Scientist: The surface our antibody Fv covers is mostly helical, with a few strands and a loop alongside. It belongs to a DUF4160 domain-containing protein from unclassified Acidobacteriota.

Target sequence: MLERRYTLASGLPPFQQIVRGSLVTRYRRCGKPTCHCVNTEGHGPAHYLVVTLKPGKTEQIFLSEEMLPVVRRYLENYSRWWGALEKVSEVNRRLLRMRVAGLAEEAPASKSGRPT

Starting design: VH: EVQLQESGPSLVKPSQTLSLTCSVTGDFVKYQFWSWIRKFPGNKLEYMGYIDYNGNTYYHPSLKSRISITRDTSKNQHYLQLSSVTTEDTATYYCANSQGDYWGEGTLVTVSA VL: DIVLTQSPATLSVTPGDSVSLSCRASQSVYNALHWYQQKSHESPRLLIKYANERASGIPSRFSGSGSGTDFTLSINSVETEDFGMYFCQQDFKQAQTFGGGTKLEIK

The predicted pose of the binder on its target:
């Protein structure tokens, strides 16, 4: 169990390279009646990082094509962090159950001490 | 350890919908990006698309009108549907995490009359 | 779509040889180029990510190099378990693509 927590933590990407959100691709129309985009998907793809910060508040960040793979890596890194935190929490809940069971079997004397 | 397993029919008739399930253990479907990839006869690999942890999808443009990737986070599964199949869709289908470090065993799907 | 051209299509070697496999992209993918191994009856296995980063658990005899359009996978002293197919993959664009593969076979 302890080895799994170390393995999970040691495999995490740098915290500077994580971001939450979704990649969104949009096509826009220029509004000109003679433009070819009237009869197509619109002008070329525009890519955004979209983040819901709270209900009714969304942040959008325009992404150049060069930034798209960088941000995709950051989104996947966030996913790896999220999964690792959930797995570590699961291990710690198991260990906590064992500690609670062990405390129930031990003498009632207090074990608390404040180290410095 | 993360394990992925594809399941579904091995034989599908032309014009039907191919439906596959990826079952995940050792990781959480809810918090990860998941991809589908297929391998044609002759060792040609094709990236099909992904679903992210918000439920948003990306589909390869060549498949966009026919493909659907969905998930059920309570069952820890994600799914591929490919409609209007032809013999050209005969392939081994893999699920994988989008980083590519965990893959299912693959399942051969034959499209034949 | 970004076309990845792998060469040679087949490479016949004796265990102990050192080899290089080539992947060329039709446009720059920067470092968003990854290498996979696939042996008979097995799933793809990630070897190298982002051109030169070995994936977890991959032996040091595997190394990657290159950037932009020209990439190389090197295997120093091929072992018998290394025979199989090798694919490059780009994810610079969301429309990800794979190369056609190089078969590494015993001479």
């Amino acid at each position: 169990m302890l080895e799994r927590r170390y393995t999970l933590a040691s495999g995490l990407p740098p915290f500077q390279q994580i971001v939450r959100g979704s990649l969104v691709t949009r096509y826009r129309r220029c509004g000109k009646p003679t433009c070819h985009c009237v009869n197509t998907e619109g002008h070329g793809p525009a890519h955004y990082l979209v983040v819901t910060l709270k209900p009714g508040k969304t942040e959008q960040i325009f992404l150049s094509e060069e930034m798209l793979p960088v941000v995709r890596r950051y989104l996947e890194n966030y996913s790896r962090w999220w999964g690792a935190l959930e797995k570590v929490s699961e291990v710690n809940r198991r260990l906590l159950r064992m500690r609670v069971a062990g405390l129930a079997e031990e003498a009632p004397a207090s074990k608390s001490g404040r180290p410095t | 350890e993360v394990q992925l397993q594809e399941s579904g029919p091995s034989l599908v008739k032309p014009s039907q919908t191919l439906s596959l399930t990826c079952s995940v253990t050792g990781d959480f479907v809810k918090y990860q990006f998941w991809s589908w990839i297929r391998k044609f006869p002759g060792n040609k690999l094709e990236y099909m698309g992904y679903i992210d942890y918000n439920g948003n999808t990306y589909y390869h443009p060549s498949l966009k009108s026919r493909i659907s990737i969905t998930r059920d986070t309570s069952k820890n599964q994600h799914y591929l549907q490919l409609s209007s199949v032809t013999t050209e869709d005969t392939a081994t289908y893999y699920c994988a995490n989008s980083q590519g470090d965990y893959w299912g065993e693959g399942t051969l799907v034959t499209v034949s009359a | 779509d970004i076309v990845l051209t792998q060469s040679p299509a087949t490479l016949s070697v004796t265990p102990g040889d050192s080899v290089s496999l080539s992947c060329r992209a039709s446009q720059s993918v920067y470092n968003a180029l990854h290498w996979y191994q696939q042996k008979s009856h097995e799933s793809p296995r990630l070897l190298i990510k982002y051109a030169n980063e070995r994936a977890s658990g991959i032996p040091s005899r595997f190394s990657g190099s290159g950037s932009g359009t020209d990439f190389t996978l090197s295997i120093n002293s091929v072992e018998t378990e290394d025979f199989g197919m090798y694919f490059c993959q780009q994810d610079f664009k969301q429309a990800q693509t794979f190369g056609g593969g190089t078969k590494l076979e015993i001479k």

How should I read the comparisons?

Colleague: The structures are computed, as is every verdict on whether a swap strengthens, weakens or maintains binding; nothing is measured. Binder residues carry VH or VL, and the others are the target's. Numbering runs sequentially along each chain.

Scientist: What does VL K93L, in CDR-L3, do?

Colleague: The modelled interaction gets stronger, so this candidate becomes the current lead. The lysine forms a salt bridge with target E65, whereas leucine only brushes H47 and R72. Elsewhere, VL Y50 gains a hydrogen bond to E76 and VL D91 settles against R72. The salt bridge may be worth less than this closer fit of other residues.

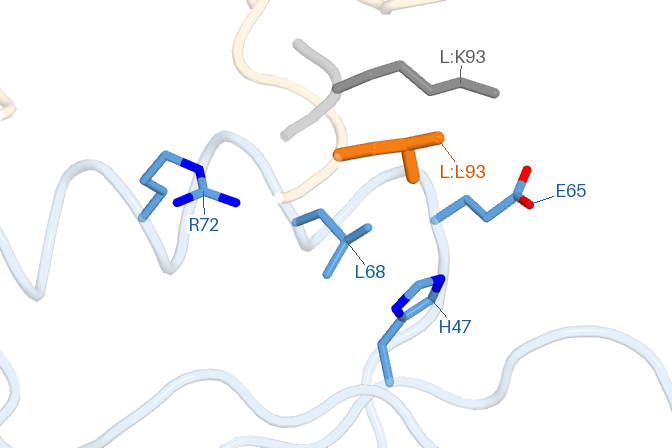
VL K93L with the old side chain gray, the new one orange, and target H47, E65, L68 and R72 blue. These views use one predicted model apiece and draw its polar contacts as dashes; the text counts only contacts that most of the models share.

Scientist: And VH Q32N, N54Q and G100R, one swap in each heavy-chain CDR?

Colleague: Together they strengthen the modelled interaction, and all three join the current lead. VH R100 forms a salt bridge with E76, where glycine had no lasting contact. The longer VH Q54 keeps its hydrogen bond to S22, adds one to R20 and rests on G21. VH N32 bonds to the side chain of S79 instead of its backbone. VH Y53 and VH Q99 also gain contacts. Extra reach and a complementary charge plausibly help, but no swap can be credited alone.

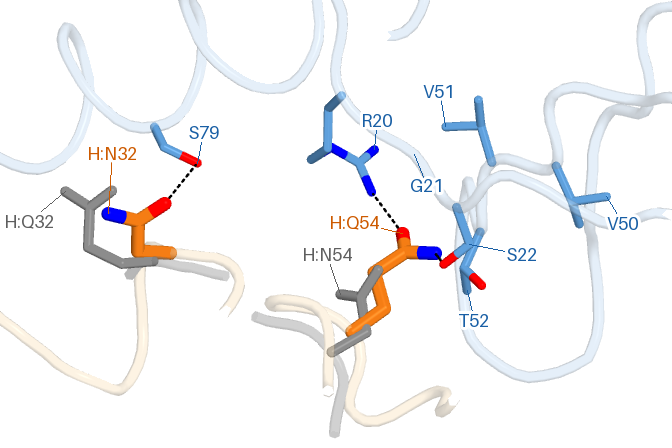
VH N54Q and Q32N with target R20, G21, S22 and S79.

Scientist: What about VL D91N with F92Y, both in CDR-L3?

Colleague: The modelled interaction is about the same, so neither is kept. VL N91 retains the backbone hydrogen bond to R72 and removes a negative charge near E76, but no longer lies against R72. VL Y92 keeps the ring on E65, L68 and P69 and adds hydrogen bonds to E65 and R72, while VL A32 loses its contact with P69. Gains and losses may cancel.

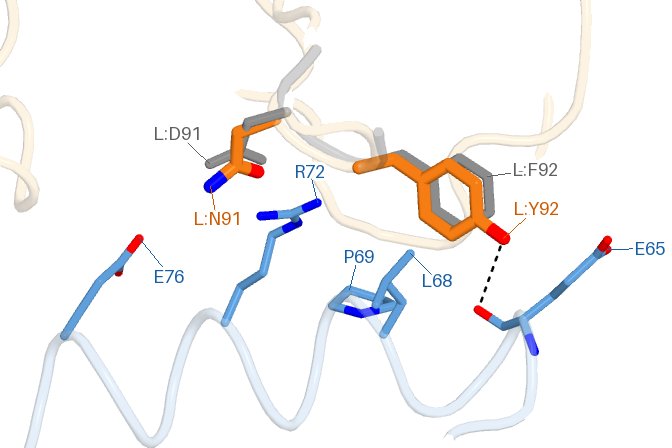
VL F92Y and D91N with target E65, L68, P69, R72 and E76.

Scientist: How does VH Y31L fare in CDR-H1?

Colleague: It leaves the predicted strength essentially unchanged and is set aside. Like tyrosine, leucine leans on W82 and E86 and makes a backbone hydrogen bond to S79, although VH Q54 loses its contacts with R20 and G21. An aliphatic side chain seems able to replace the ring here.

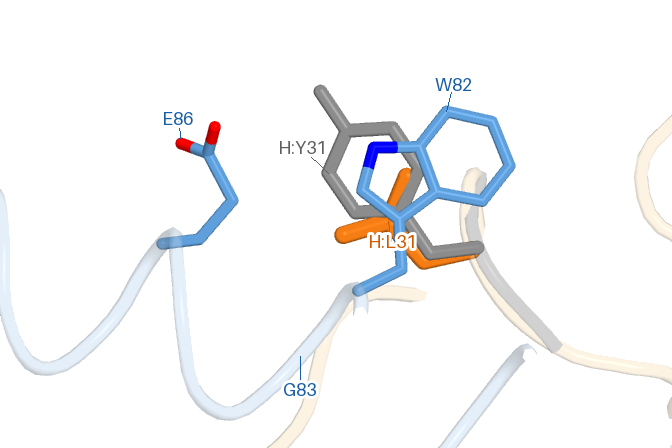
VH Y31L with target W82, G83 and E86.

Scientist: Suppose a candidate combines VH Q54D with VL F92Y and Q94N?

Colleague: The modelled interaction holds level, and the current lead stays. VH D54 trades hydrogen bonds to R20 and S22, and contact with G21, for a salt bridge with R20. VL Y92 again bonds to the E65 backbone. The shorter VL N94 keeps its bond to the L23 backbone and exchanges T25 for R72. VH Y53 loses its bond to V19, so this looks like an even trade of polar contacts.

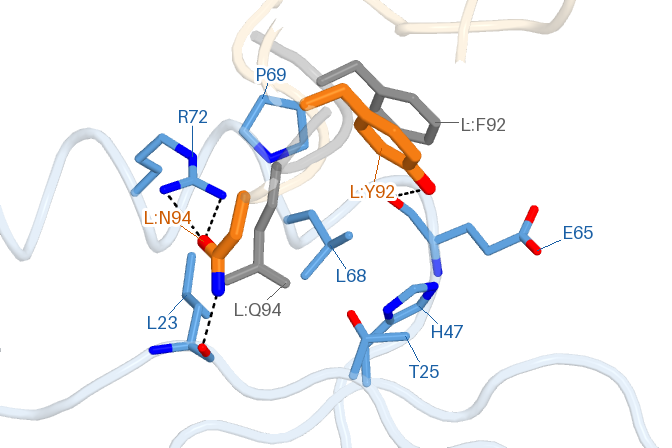
VL F92Y and Q94N with target L23, T25, E65, L68, P69 and R72.

Scientist: And VL D91N alone?

Colleague: There is no real change in predicted binding, so it is not adopted here. Asparagine preserves both the backbone bond and the packing with R72, and removes the like charge beside E76. VL Y50 gains packing with E76, and VL F92 a backbone bond to R72. These apparently favorable contacts don't explain the flat result.

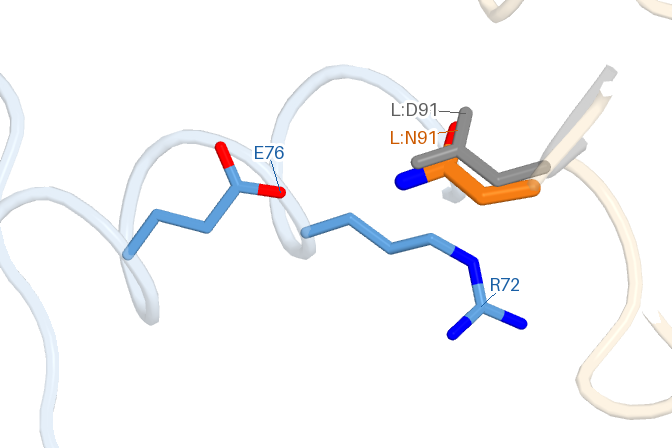
VL D91N with target R72 and E76.

Scientist: What happens with VL D91T?

Colleague: This candidate roughly ties in the model and is left behind. Threonine keeps the backbone bond to R72 but drops the packing and the charge. That bond survives with aspartate, asparagine and threonine, which may explain the position's tolerance.

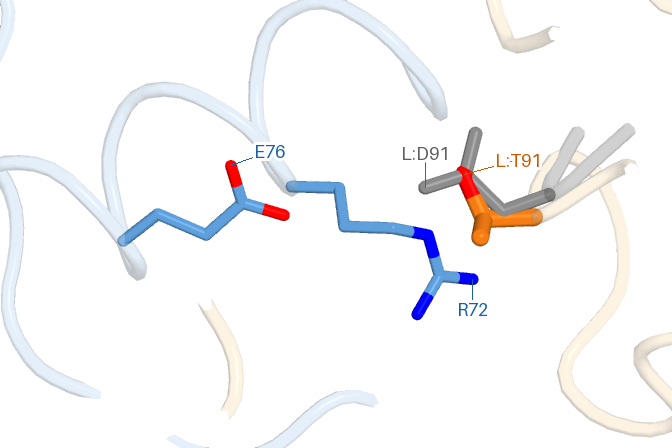
VL D91T with target R72 and E76.

Scientist: What about VH F28Y and Y31F in CDR-H1, plus VL Y50L in CDR-L2?

Colleague: The modelled interaction gets much weaker, and the swaps are discarded. VH Y28 still lies against E86 and K87, though no longer G83, and VH F31 keeps the tyrosine's contacts. VL L50 stays on R73 but has no hydroxyl to bond with E76. The VH R100 salt bridge to E76 also disappears, as does VH N32's packing with S79. Losing both polar links to E76 is a plausible cause, but the swaps aren't separated.

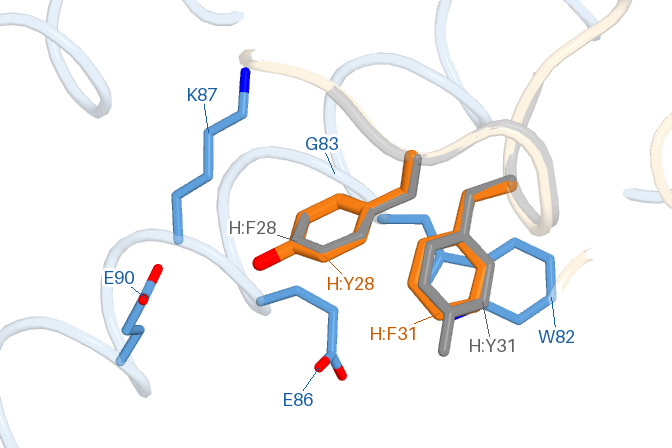
VH Y31F and F28Y with target W82, G83, E86 and K87.

Scientist: What does VL A32G do in CDR-L1?

Colleague: Predicted binding stays about where it was, and alanine remains. Its methyl group sits against P69, which glycine hardly reaches. Meanwhile VH Q54 gains a bond to the T52 backbone and VH Y53 loses one to G21. The methyl contact appears dispensable.

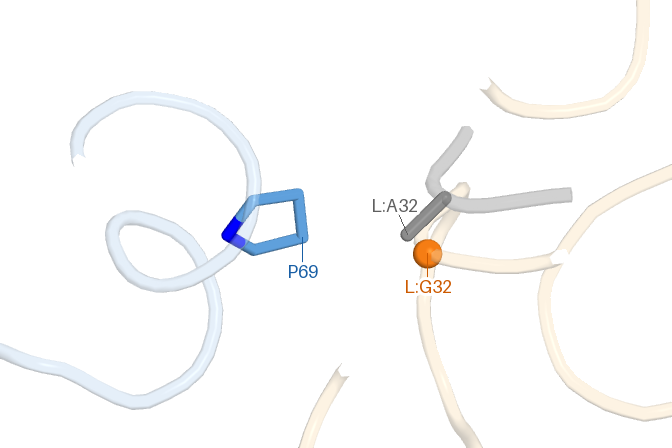
VL A32G with target P69.

Scientist: And VL A32K at the same position?

Colleague: That makes the modelled interaction far weaker, so it is dropped. The binder can no longer be placed reliably, leaving no new contacts to interpret. Since alanine and glycine are both tolerated, I infer that a long, positive side chain crowds P69 or is repelled by nearby R72 and R73.

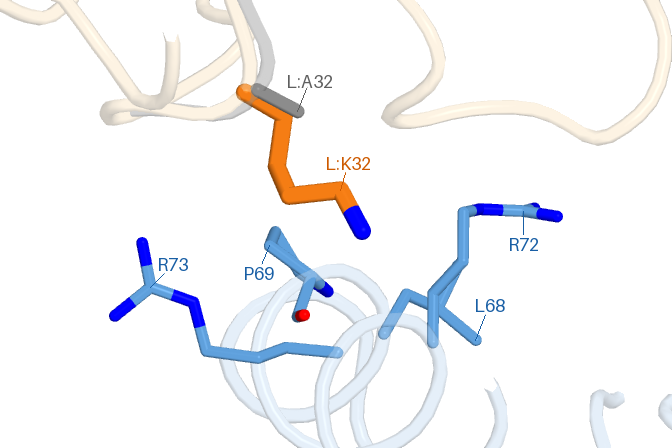
VL A32K laid onto the earlier design's pose, with target L68, P69, R72 and R73.

Scientist: How about VH Q54D with VL F92L and Q94D?

Colleague: The modelled interaction weakens sharply, and the current lead stands. No trustworthy arrangement emerges, so I can only reason from the old contacts. VL F92L removes the ring covering E65, L68 and P69. VL Q94D replaces an amide bonded to L23 and T25 with a carboxylate, which cannot donate hydrogen bonds. VH Q54D was tolerated in another combination, casting suspicion on the VL swaps without proving either responsible.

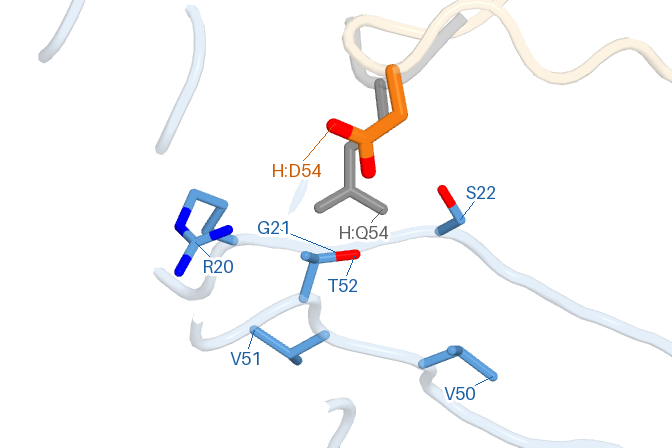
VH Q54D laid onto the earlier design's pose, with target R20, G21, S22 and T52.

Scientist: What if VL D91N is paired with VL Q94N?

Colleague: The result is a stronger modelled interaction, and both enter the current lead. VL N91 keeps its hold on R72 without a negative charge near E76. VL N94 still bonds to the L23 backbone and switches from T25 to R72. VL Y50 gains packing with E76, VH Q54 bonds to the T52 backbone, and VH Y53 exchanges a bond to G21 for one to L75. VL D91N alone made no difference, nor did the earlier combination containing VL Q94N, so the two may cooperate around R72. However, no candidate tests VL Q94N by itself.

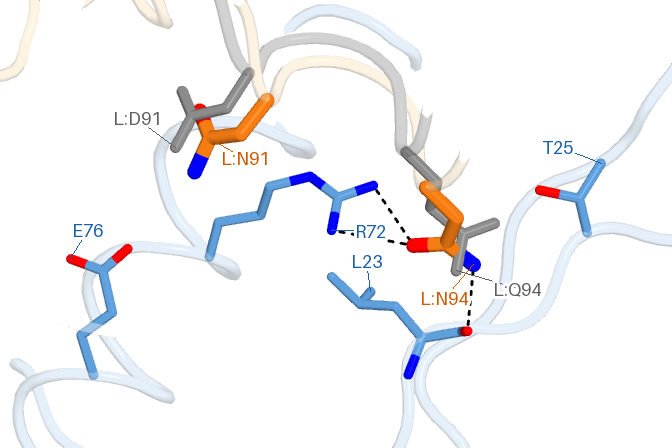
VL Q94N and D91N with target L23, T25, R72 and E76.

Scientist: Back in CDR-H1, what comes of VH F28N?

Colleague: The predicted strength is much the same, and phenylalanine stays. Asparagine gives up the ring's contacts with G83, E86 and K87, while VH K30 comes to rest on W82. Either that compensates or the ring contributes less than its contacts suggest.

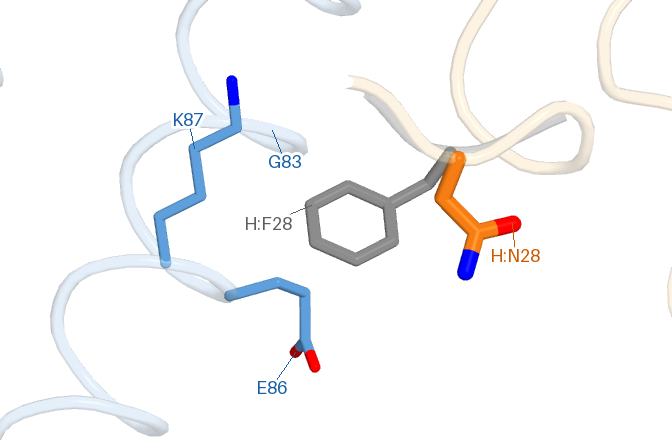
VH F28N with target G83, E86 and K87.

Scientist: And VH D27E with VL Y30R, in the first CDR of each chain?

Colleague: A much weaker modelled interaction rules this candidate out. VH D27 only grazes K87, whereas VL Y30 lies across E65, E66 and P69. Neither replacement makes a lasting contact, even though arginine might seem suited to those glutamates. The binder shifts, VH G26 loses K87, and VH F28 loses G83 and K87. Removing the tyrosine is the likelier cause, though neither swap is isolated.

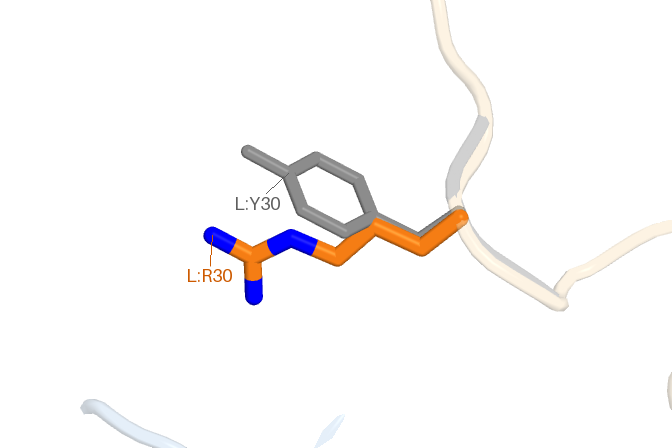
VL Y30R with the old binder laid onto the new pose and no target residue close enough to draw.

Scientist: What about VH F28L together with VH Y102H in CDR-H3?

Colleague: The modelled interaction is comparable, so neither is carried forward. Leucine keeps contact with E86 but not G83 or K87, and histidine loses the tyrosine's glancing contact with R80. VH G26 also lets go of K87, and VH Y31 of E86. This end of the site again seems forgiving.

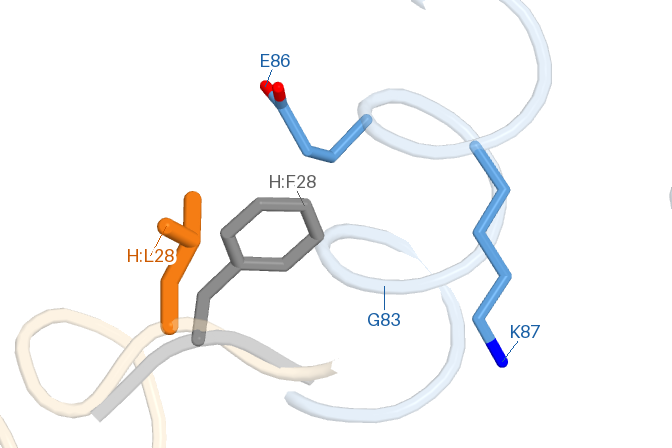
VH F28L with target G83, E86 and K87.

Scientist: Which design comes out best overall?

Colleague: The one carrying VH Q32N, N54Q and G100R with VL D91N, K93L and Q94N. Its modelled interaction is far stronger than the starting design's, and its interface is predicted with confidence.

Final design: VH: EVQLQESGPSLVKPSQTLSLTCSVTGDFVKYNFWSWIRKFPGNKLEYMGYIDYQGNTYYHPSLKSRISITRDTSKNQHYLQLSSVTTEDTATYYCANSQRDYWGEGTLVTVSA VL: DIVLTQSPATLSVTPGDSVSLSCRASQSVYNALHWYQQKSHESPRLLIKYANERASGIPSRFSGSGSGTDFTLSINSVETEDFGMYFCQQNFLNAQTFGGGTKLEIK

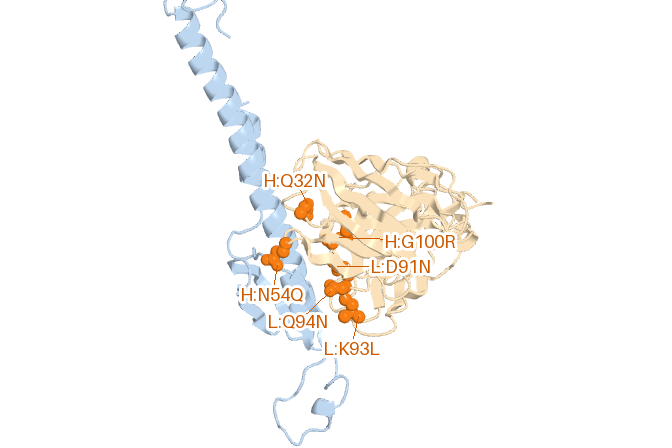
The whole final complex, with the target pale blue, the binder pale orange and side chains that differ from the start as orange spheres.

Scientist: So what does this target want from a binder?

Colleague: The predictions favor polar partners for E76 and R72: a positive VH R100 and the hydroxyl of VL Y50 for the glutamate, and short, neutral amides at VL 91 and 94 for the arginine. They also favor leucine over lysine at VL 93, and a combination with asparagine at VH 32 beside S79 and glutamine at VH 54 reaching R20 and S22. Around P69, they favor aromatic rings at VL 30 and 92 and a small residue at VL 32. VH 28 and 31 tolerate nonaromatic replacements.

The clearest thing to avoid is lysine at VL 32. Removing the rings at VL 30, 50 or 92, or placing aspartate at VL 94, also accompanies large predicted losses, though those warnings come from combined swaps.